# Side-chain changes in a minibinder for an ANR family regulator

The target was an ANR family transcriptional regulator from Pasteurellaceae.

Target sequence: MKTQKSTSEKVFNRYLYYATQAVEAEQNGKFNHAIKQWEVAKLSATGGNVAWCEARIAHCKYMLEHPSRWSK

Starting minibinder: QTPQQRAEADELVALLKIIAKRSPSRFEEFAVTTAGSSSAARALVLRALRKWLPTARGRDRRLVVRALRVLLQ

Backbone model:
């Protein structure tokens, strides 16, 4: 009863899940949505991955301010 | 290099692989615009690309090499 054995068959990576959603939103030009997804990813980010999220959030904000820069 | 730094680099490489798989035509743009945000972001992108390069094959290798060339110019 005291033995605890992790039976995780799949390791969910919350950072990568939300970062992937953010990338997909960027590809579709949905930069507001992408910012929300990067902000959620940042909550699960450690170290340098925080800086990565901040860089993408800044880029998405730039695209919102300059919509003519986006070419789908 | 600490275990934390290694895990962070592995996660960034995993993200780059996802981008290359799902959006190969935007891979270079993504790498370059991220790297341009700050010197810290540039270092992270370069580290991840260099970590992936030895095992990158086919189109992935071409994407990685091309991004490195642009960033190191």
């Amino acid at each position: 009863m005291k033995t605890q054995k992790s039976t995780s068959e799949k390791v969910f990576n919350r950072y990568l899940y939300y970062a992937t959603q953010a990338v997909e939103a960027e590809q579709n030009g949905k930069f507001n949505h992408a910012i929300k997804q990067w902000e959620v990813a940042k909550l699960s980010a450690t170290g340098g991955n925080v800086a990565w999220c901040e860089a993408r959030i800044a880029h998405c904000k730039y695209m919102l301010e300059h919509p003519s820069r986006w070419s789908k | 290099q600490t275990p934390q730094q290694r895990a962070e680099a592995d996660e960034l490489v995993a993200l780059l692989k996802i981008i290359a798989k799902r959006s190969p035509s935007r891979f270079e743009e993504f790498a370059v615009t991220t790297a341009g945000s700050s010197s810290a972001a540039r270092a992270l992108v370069l580290r991840a690309l260099r970590k992936w390069l030895p095992t990158a094959r086919g189109r992935d290798r071409r994407l990685v090499v091309r991004a490195l060339r642009v960033l190191l110019q």

All structures and outcomes here were computed, with no affinity measured.

## Along the binder's first helix

The first candidate, p.Ile18Asn, was predicted to leave the complex's stability about the same. Binder Ile18 had rested against target Thr20, whereas the polar Asn only grazed that residue and its neighbors. New contacts from binder Glu8 and Arg22 may have compensated. The starting design remained the current lead.

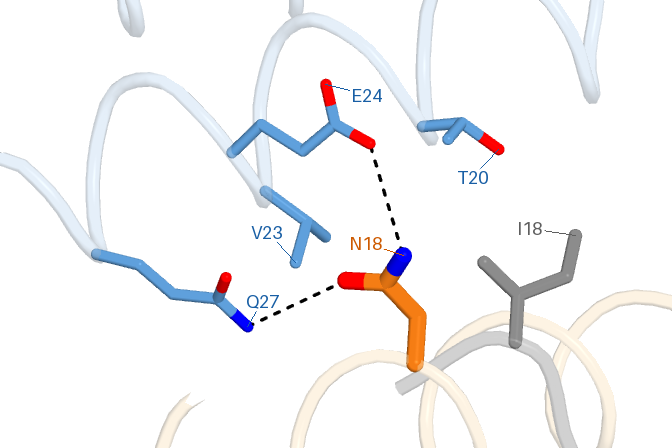
Binder p.Ile18Asn, with the old side chain gray, the new one orange, and target Thr20, Val23, Glu24 and Gln27 blue. Dashes in these pictures mark polar contacts in a single prediction; the text counts only contacts that most of the models share.

With p.Leu12Tyr, predicted stability again hardly moved. Tyr kept Leu's contact with target Trp52 and added hydrogen bonds to target Asn49, but binder Leu16 lost touch with Trp52, perhaps cancelling the gain.

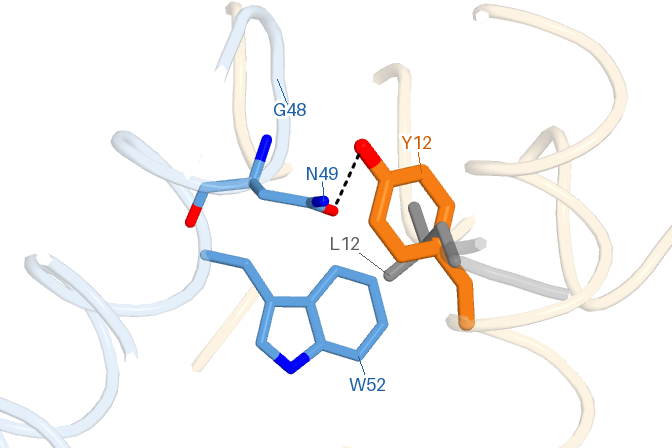
Binder p.Leu12Tyr beside target Gly48, Asn49 and Trp52.

## Across the first and second helices

The change p.Arg26Val was predicted to destabilize the complex. Binder Arg26 had hydrogen-bonded to the backbone of target Ser71, apparently beyond the reach of Val, which only brushed target Gln27. Binder Thr34 also lost its hold on target Arg56.

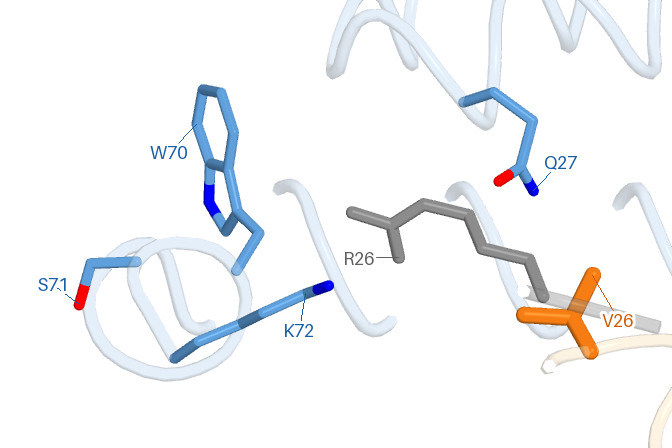
Binder p.Arg26Val with target Gln27, Trp70, Ser71 and Lys72.

Combining p.Leu15Phe and p.Phe30Trp was predicted to destabilize the complex severely. Binder Leu15 had lain against target Ala19 and Trp52, and binder Phe30 among target Val23, Trp38, Trp52 and Arg56. The variant could not be placed reliably. Two larger side chains may have overfilled this largely hydrophobic surface, though the pairing left their individual effects unclear.

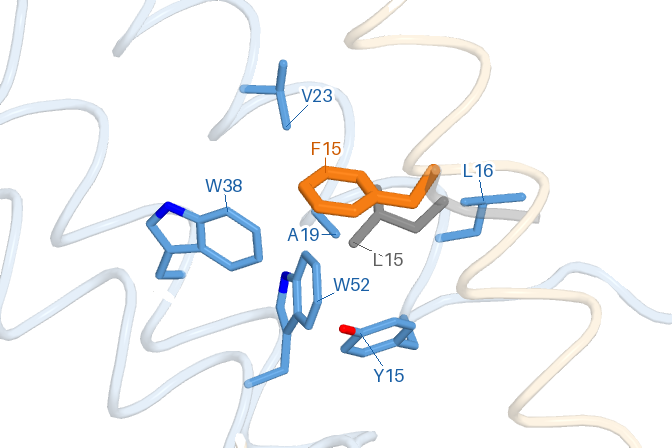
Binder p.Leu15Phe among target Tyr15, Leu16, Ala19, Val23, Trp38 and Trp52.

Together, p.Glu8His and p.Arg26Asn were also predicted to be strongly destabilizing. Binder His8 kept Glu's packing against target Thr46 and Gly47 and added hydrogen bonds to that loop. Binder Asn26 traded the bond to target Ser71 for one to Gln27. These contacts did not readily explain so large a loss.

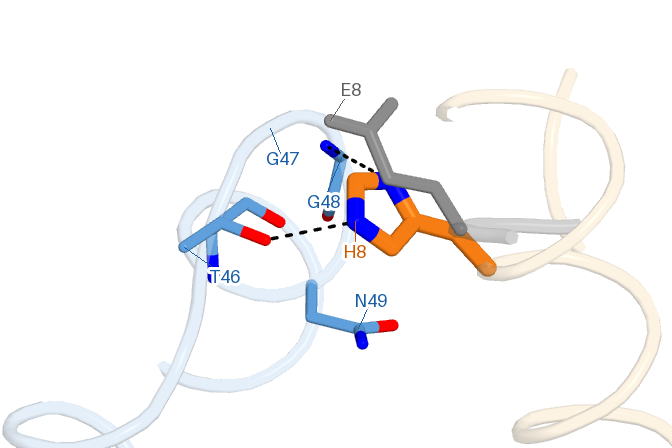
Binder p.Glu8His at the target's Thr46 to Asn49 stretch.

## Around the binder's connecting loop

The candidate carrying p.Ser23Arg was predicted to stabilize the complex greatly, and it became the current lead. Binder Ser23 had hydrogen-bonded to target Gln27. Arg bonded to that residue's backbone and lay against both Gln27 and target Trp70. Its length probably let the loop bridge a target helix and the target's C-terminal tail.

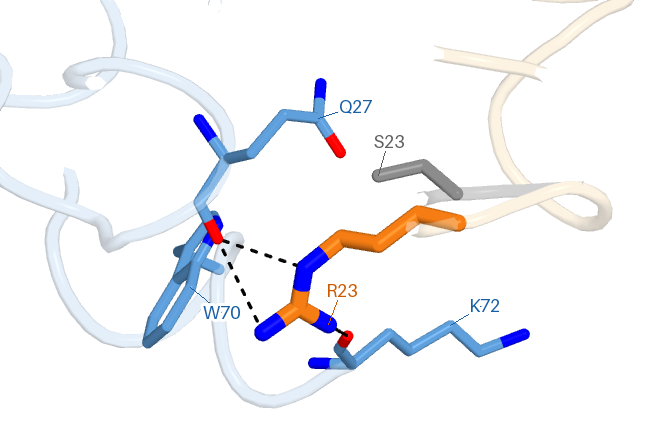
Binder p.Ser23Arg near target Gln27, Trp70 and Lys72, with the old binder laid onto the new pose.

Predicted destabilization followed p.Ile18Val. In the current lead, binder Ile18 covered target Thr20 and Val23, while Val, one carbon smaller, scarcely reached Thr20. Lost packing may have mattered, but the neutral Asn result on the earlier lead suggested that its cost depended on compensating contacts.

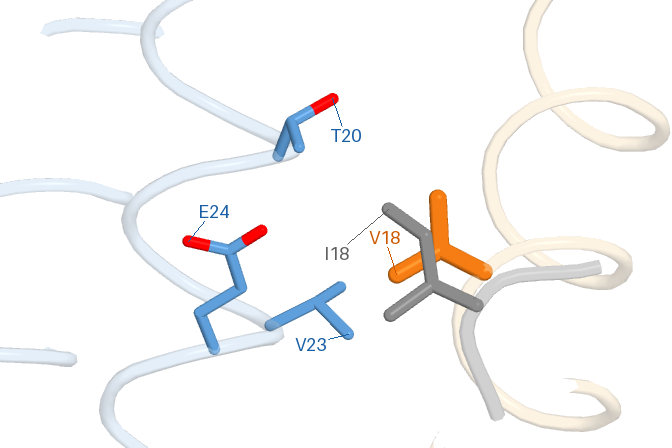
Binder p.Ile18Val facing target Thr20, Val23 and Glu24.

Next, p.Arg26Leu was predicted to destabilize the complex. Binder Arg26 now leaned on target Trp70, and Leu found no lasting partner. As with Val, a shorter, nonpolar side chain seemed unable to engage the target's tail.

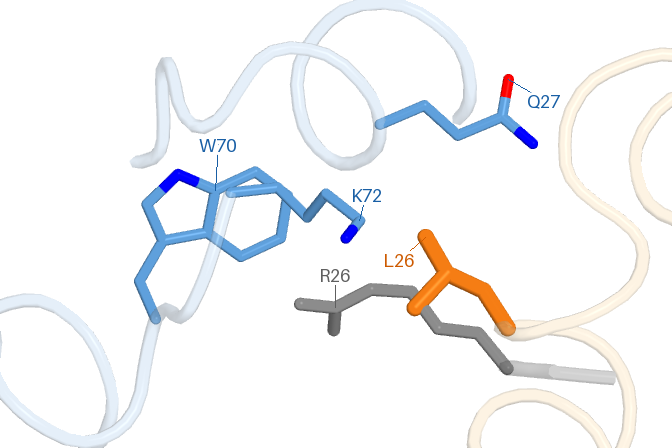
Binder p.Arg26Leu with target Gln27, Trp70 and Lys72.

## The start and middle of the first helix

The charge reversal p.Glu8Lys was predicted to destabilize the complex sharply. Like Glu, Lys hydrogen-bonded to target Thr46 and touched Gly47 and Asn49, so the contacts offered no explanation. One possibility was electrostatics: a target helix begins at Gly48, and helix N-termini generally favor nearby negative charge. The candidate containing His8 had also given up that charge.

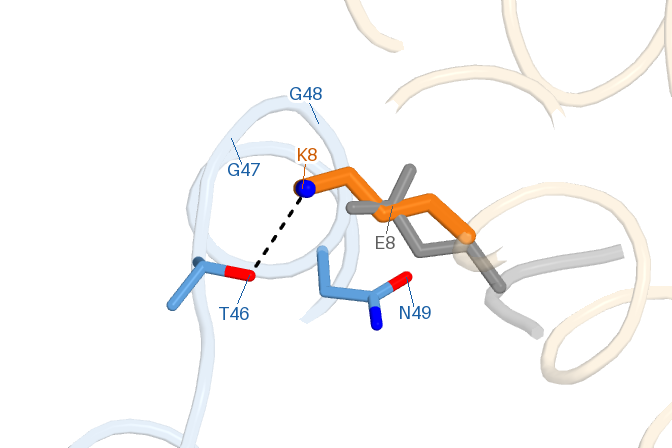
Binder p.Glu8Lys beside target Thr46, Gly47, Gly48 and Asn49.

On its own, p.Leu15Phe brought a large predicted destabilization. Binder Leu15 had fitted against target Leu16, Ala19, Thr20 and Val23. Phe lost Thr20 while reaching target Tyr15 and Trp52. Despite these aromatic neighbors, the rigid ring was probably a poor fit for a space that suited Leu.

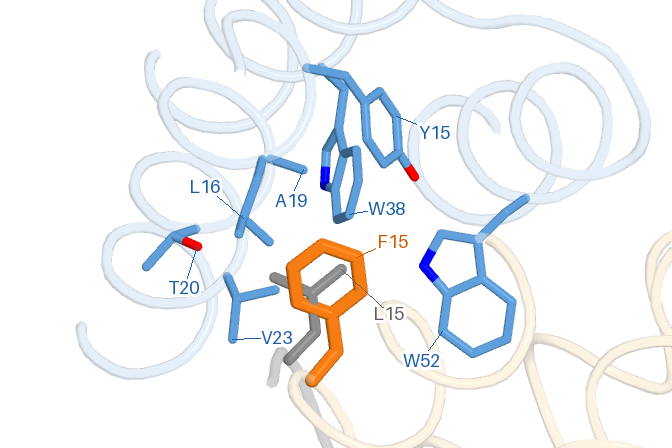
Binder p.Leu15Phe with target Tyr15, Leu16, Ala19, Thr20, Val23, Trp38 and Trp52.

Pairing p.Leu15Tyr with p.Arg23Gln was predicted to destabilize the complex greatly. No dependable binding arrangement emerged to replace Leu's packing around target Ala19 or Arg's bridge between target Gln27 and Trp70. Another ring at binder position 15 may have caused crowding, but losing Arg23 could also have contributed.

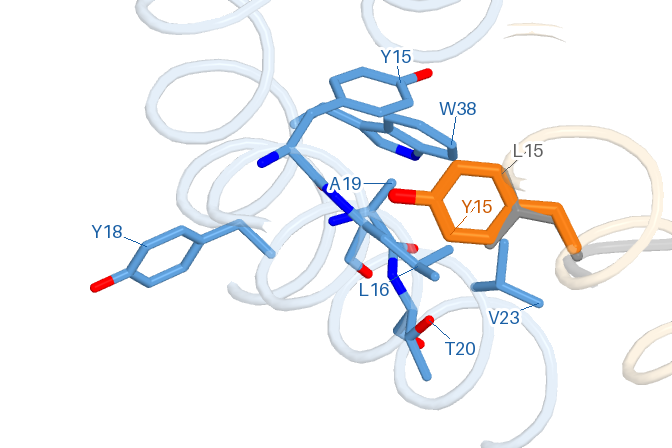
Binder p.Leu15Tyr, with the variant laid onto the earlier design's pose, near target Tyr15, Leu16, Ala19, Thr20 and Val23.

## Facing target Val23 and Glu26

The change p.Phe30Tyr was predicted to stabilize the complex and joined Arg23 in the current lead. The binder's ring stayed against target Trp52 and Arg56 but exchanged target Val23 for Glu26. The added hydroxyl plausibly suited this polar edge of the hydrophobic patch. The gain came even though binder Arg23 lost its bond to target Gln27.

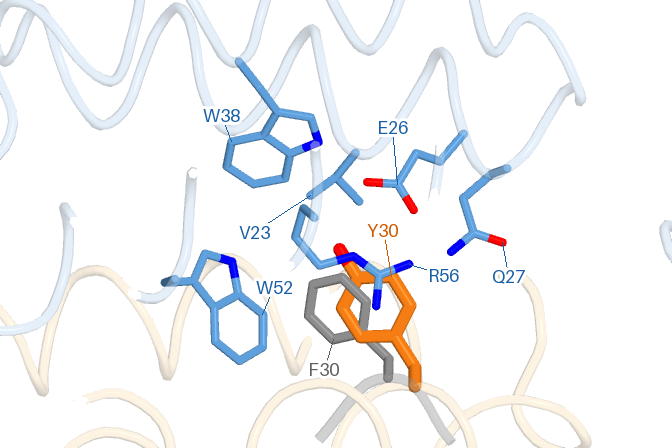
Binder p.Phe30Tyr among target Val23, Glu26, Gln27, Trp38, Trp52 and Arg56.

Introducing p.Ile19Trp destabilized the modelled complex. Binder Ile19 had touched target Val23, and Trp extended that contact to Glu26 and Gln27. The broader footprint did not account for the loss, although covering polar groups with a bulky ring may have carried a cost.

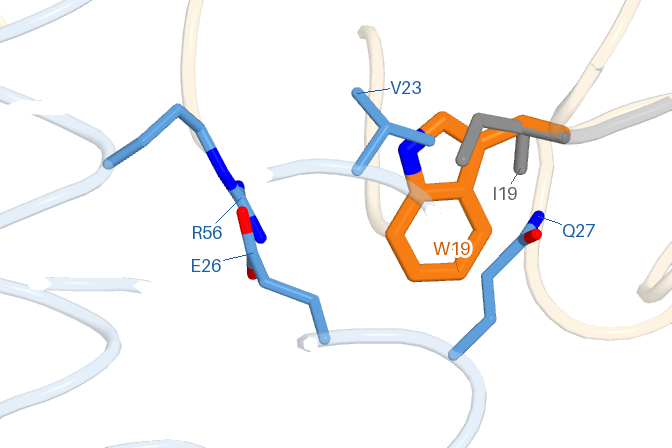
Binder p.Ile19Trp near target Val23, Glu26, Gln27 and Arg56.

## Target Trp52 and the surrounding rim

A candidate with p.Glu11Leu and p.Ile19Val left predicted stability essentially unchanged and was not kept. Binder Leu11 gave up Glu's hydrogen bonds to target Asn13 and Asn49, kept target Tyr15 and reached target Leu16. Binder position 19 shifted from target Val23 to Gln27. New hydrophobic packing may have balanced the lost polar bonds.

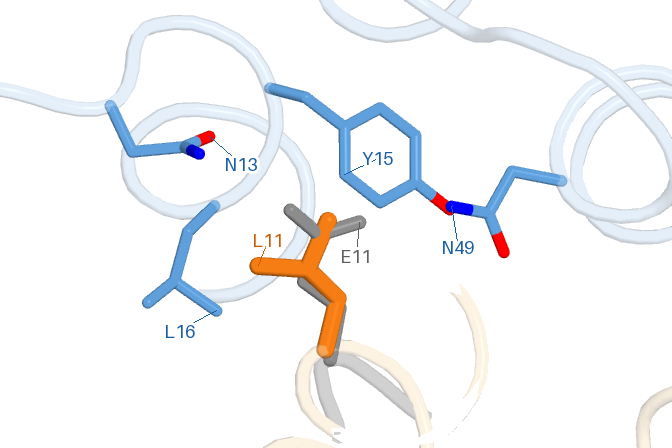
Binder p.Glu11Leu beside target Asn13, Tyr15, Leu16 and Asn49.

In the binder's second helix, p.Ser37Gly was predicted to destabilize the complex. Both Ser and Gly only skimmed target Ala55, so local contacts explained little. Glycine's flexibility may have weakened the helix, and farther away binder Glu8 lost hydrogen bonds to target Thr46 and Gly47.

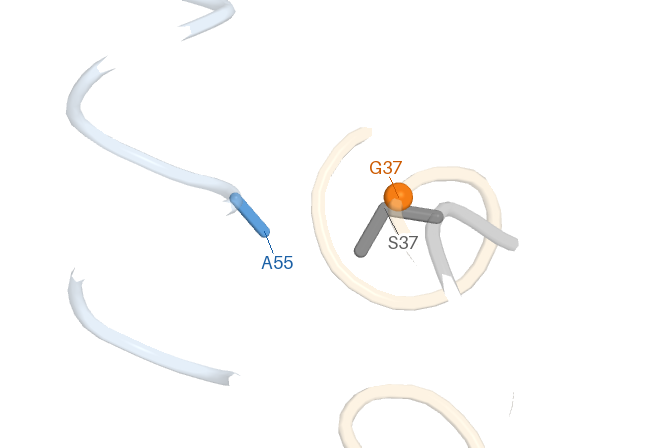
Binder p.Ser37Gly opposite target Ala55.

Made together, p.Leu12Ala and p.Ile19Val were predicted to stabilize the complex, and both entered the current lead. Binder Ala12 kept Leu's contact with target Trp52, while position 19 again moved from target Val23 to Gln27. Binder Leu16 regained Trp52, and binder Ile18 reached target Glu24. Smaller side chains may have let the helix settle more comfortably, but neither change was tested alone.

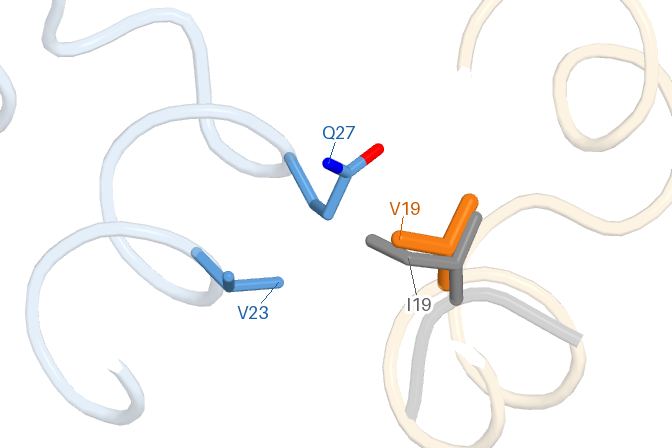
Binder p.Ile19Val with target Val23 and Gln27.

## The assembled interface

The best design overall carried p.Leu12Ala, p.Ile19Val, p.Ser23Arg and p.Phe30Tyr. Its interface was confidently modelled, and the complex was predicted to be far more stable than at the start.

Final minibinder: QTPQQRAEADEAVALLKIVAKRRPSRFEEYAVTTAGSSSAARALVLRALRKWLPTARGRDRRLVVRALRVLLQ

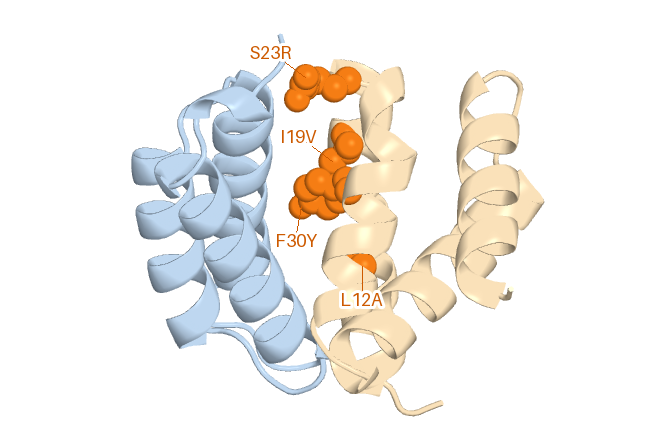
The whole final complex, with the target pale blue, the binder pale orange, and side chains that differ from the start as orange spheres.

At the center, the predictions favored modestly sized hydrophobic side chains. Binder Leu15 covered target Leu16, Ala19 and Val23, while binder Ala12, Leu16, Thr34, Leu44 and Val45 surrounded target Trp52. Ala12 and Val19 were favored as a pair. Binder position 30 did best with Tyr, which in the final model hydrogen-bonded to target Glu26 and lay against Arg56.

At the edges, the predictions favored reach and suitable polarity. Binder Arg23 and Arg26 engaged the target's tail around Trp70 and Ser71, and acidic binder Glu8 sat at the start of the target helix at Gly48. Binder Arg22, never varied, formed a salt bridge with target Glu24.

The predictions argued against aromatic rings at binder position 15, Trp at 19, Lys at 8, Val at 18, shorter nonpolar residues at 26 and Gly at 37. Extra contacts alone were a poor guide: the favored binder combined a compact hydrophobic center with long polar side chains reaching the target's tail.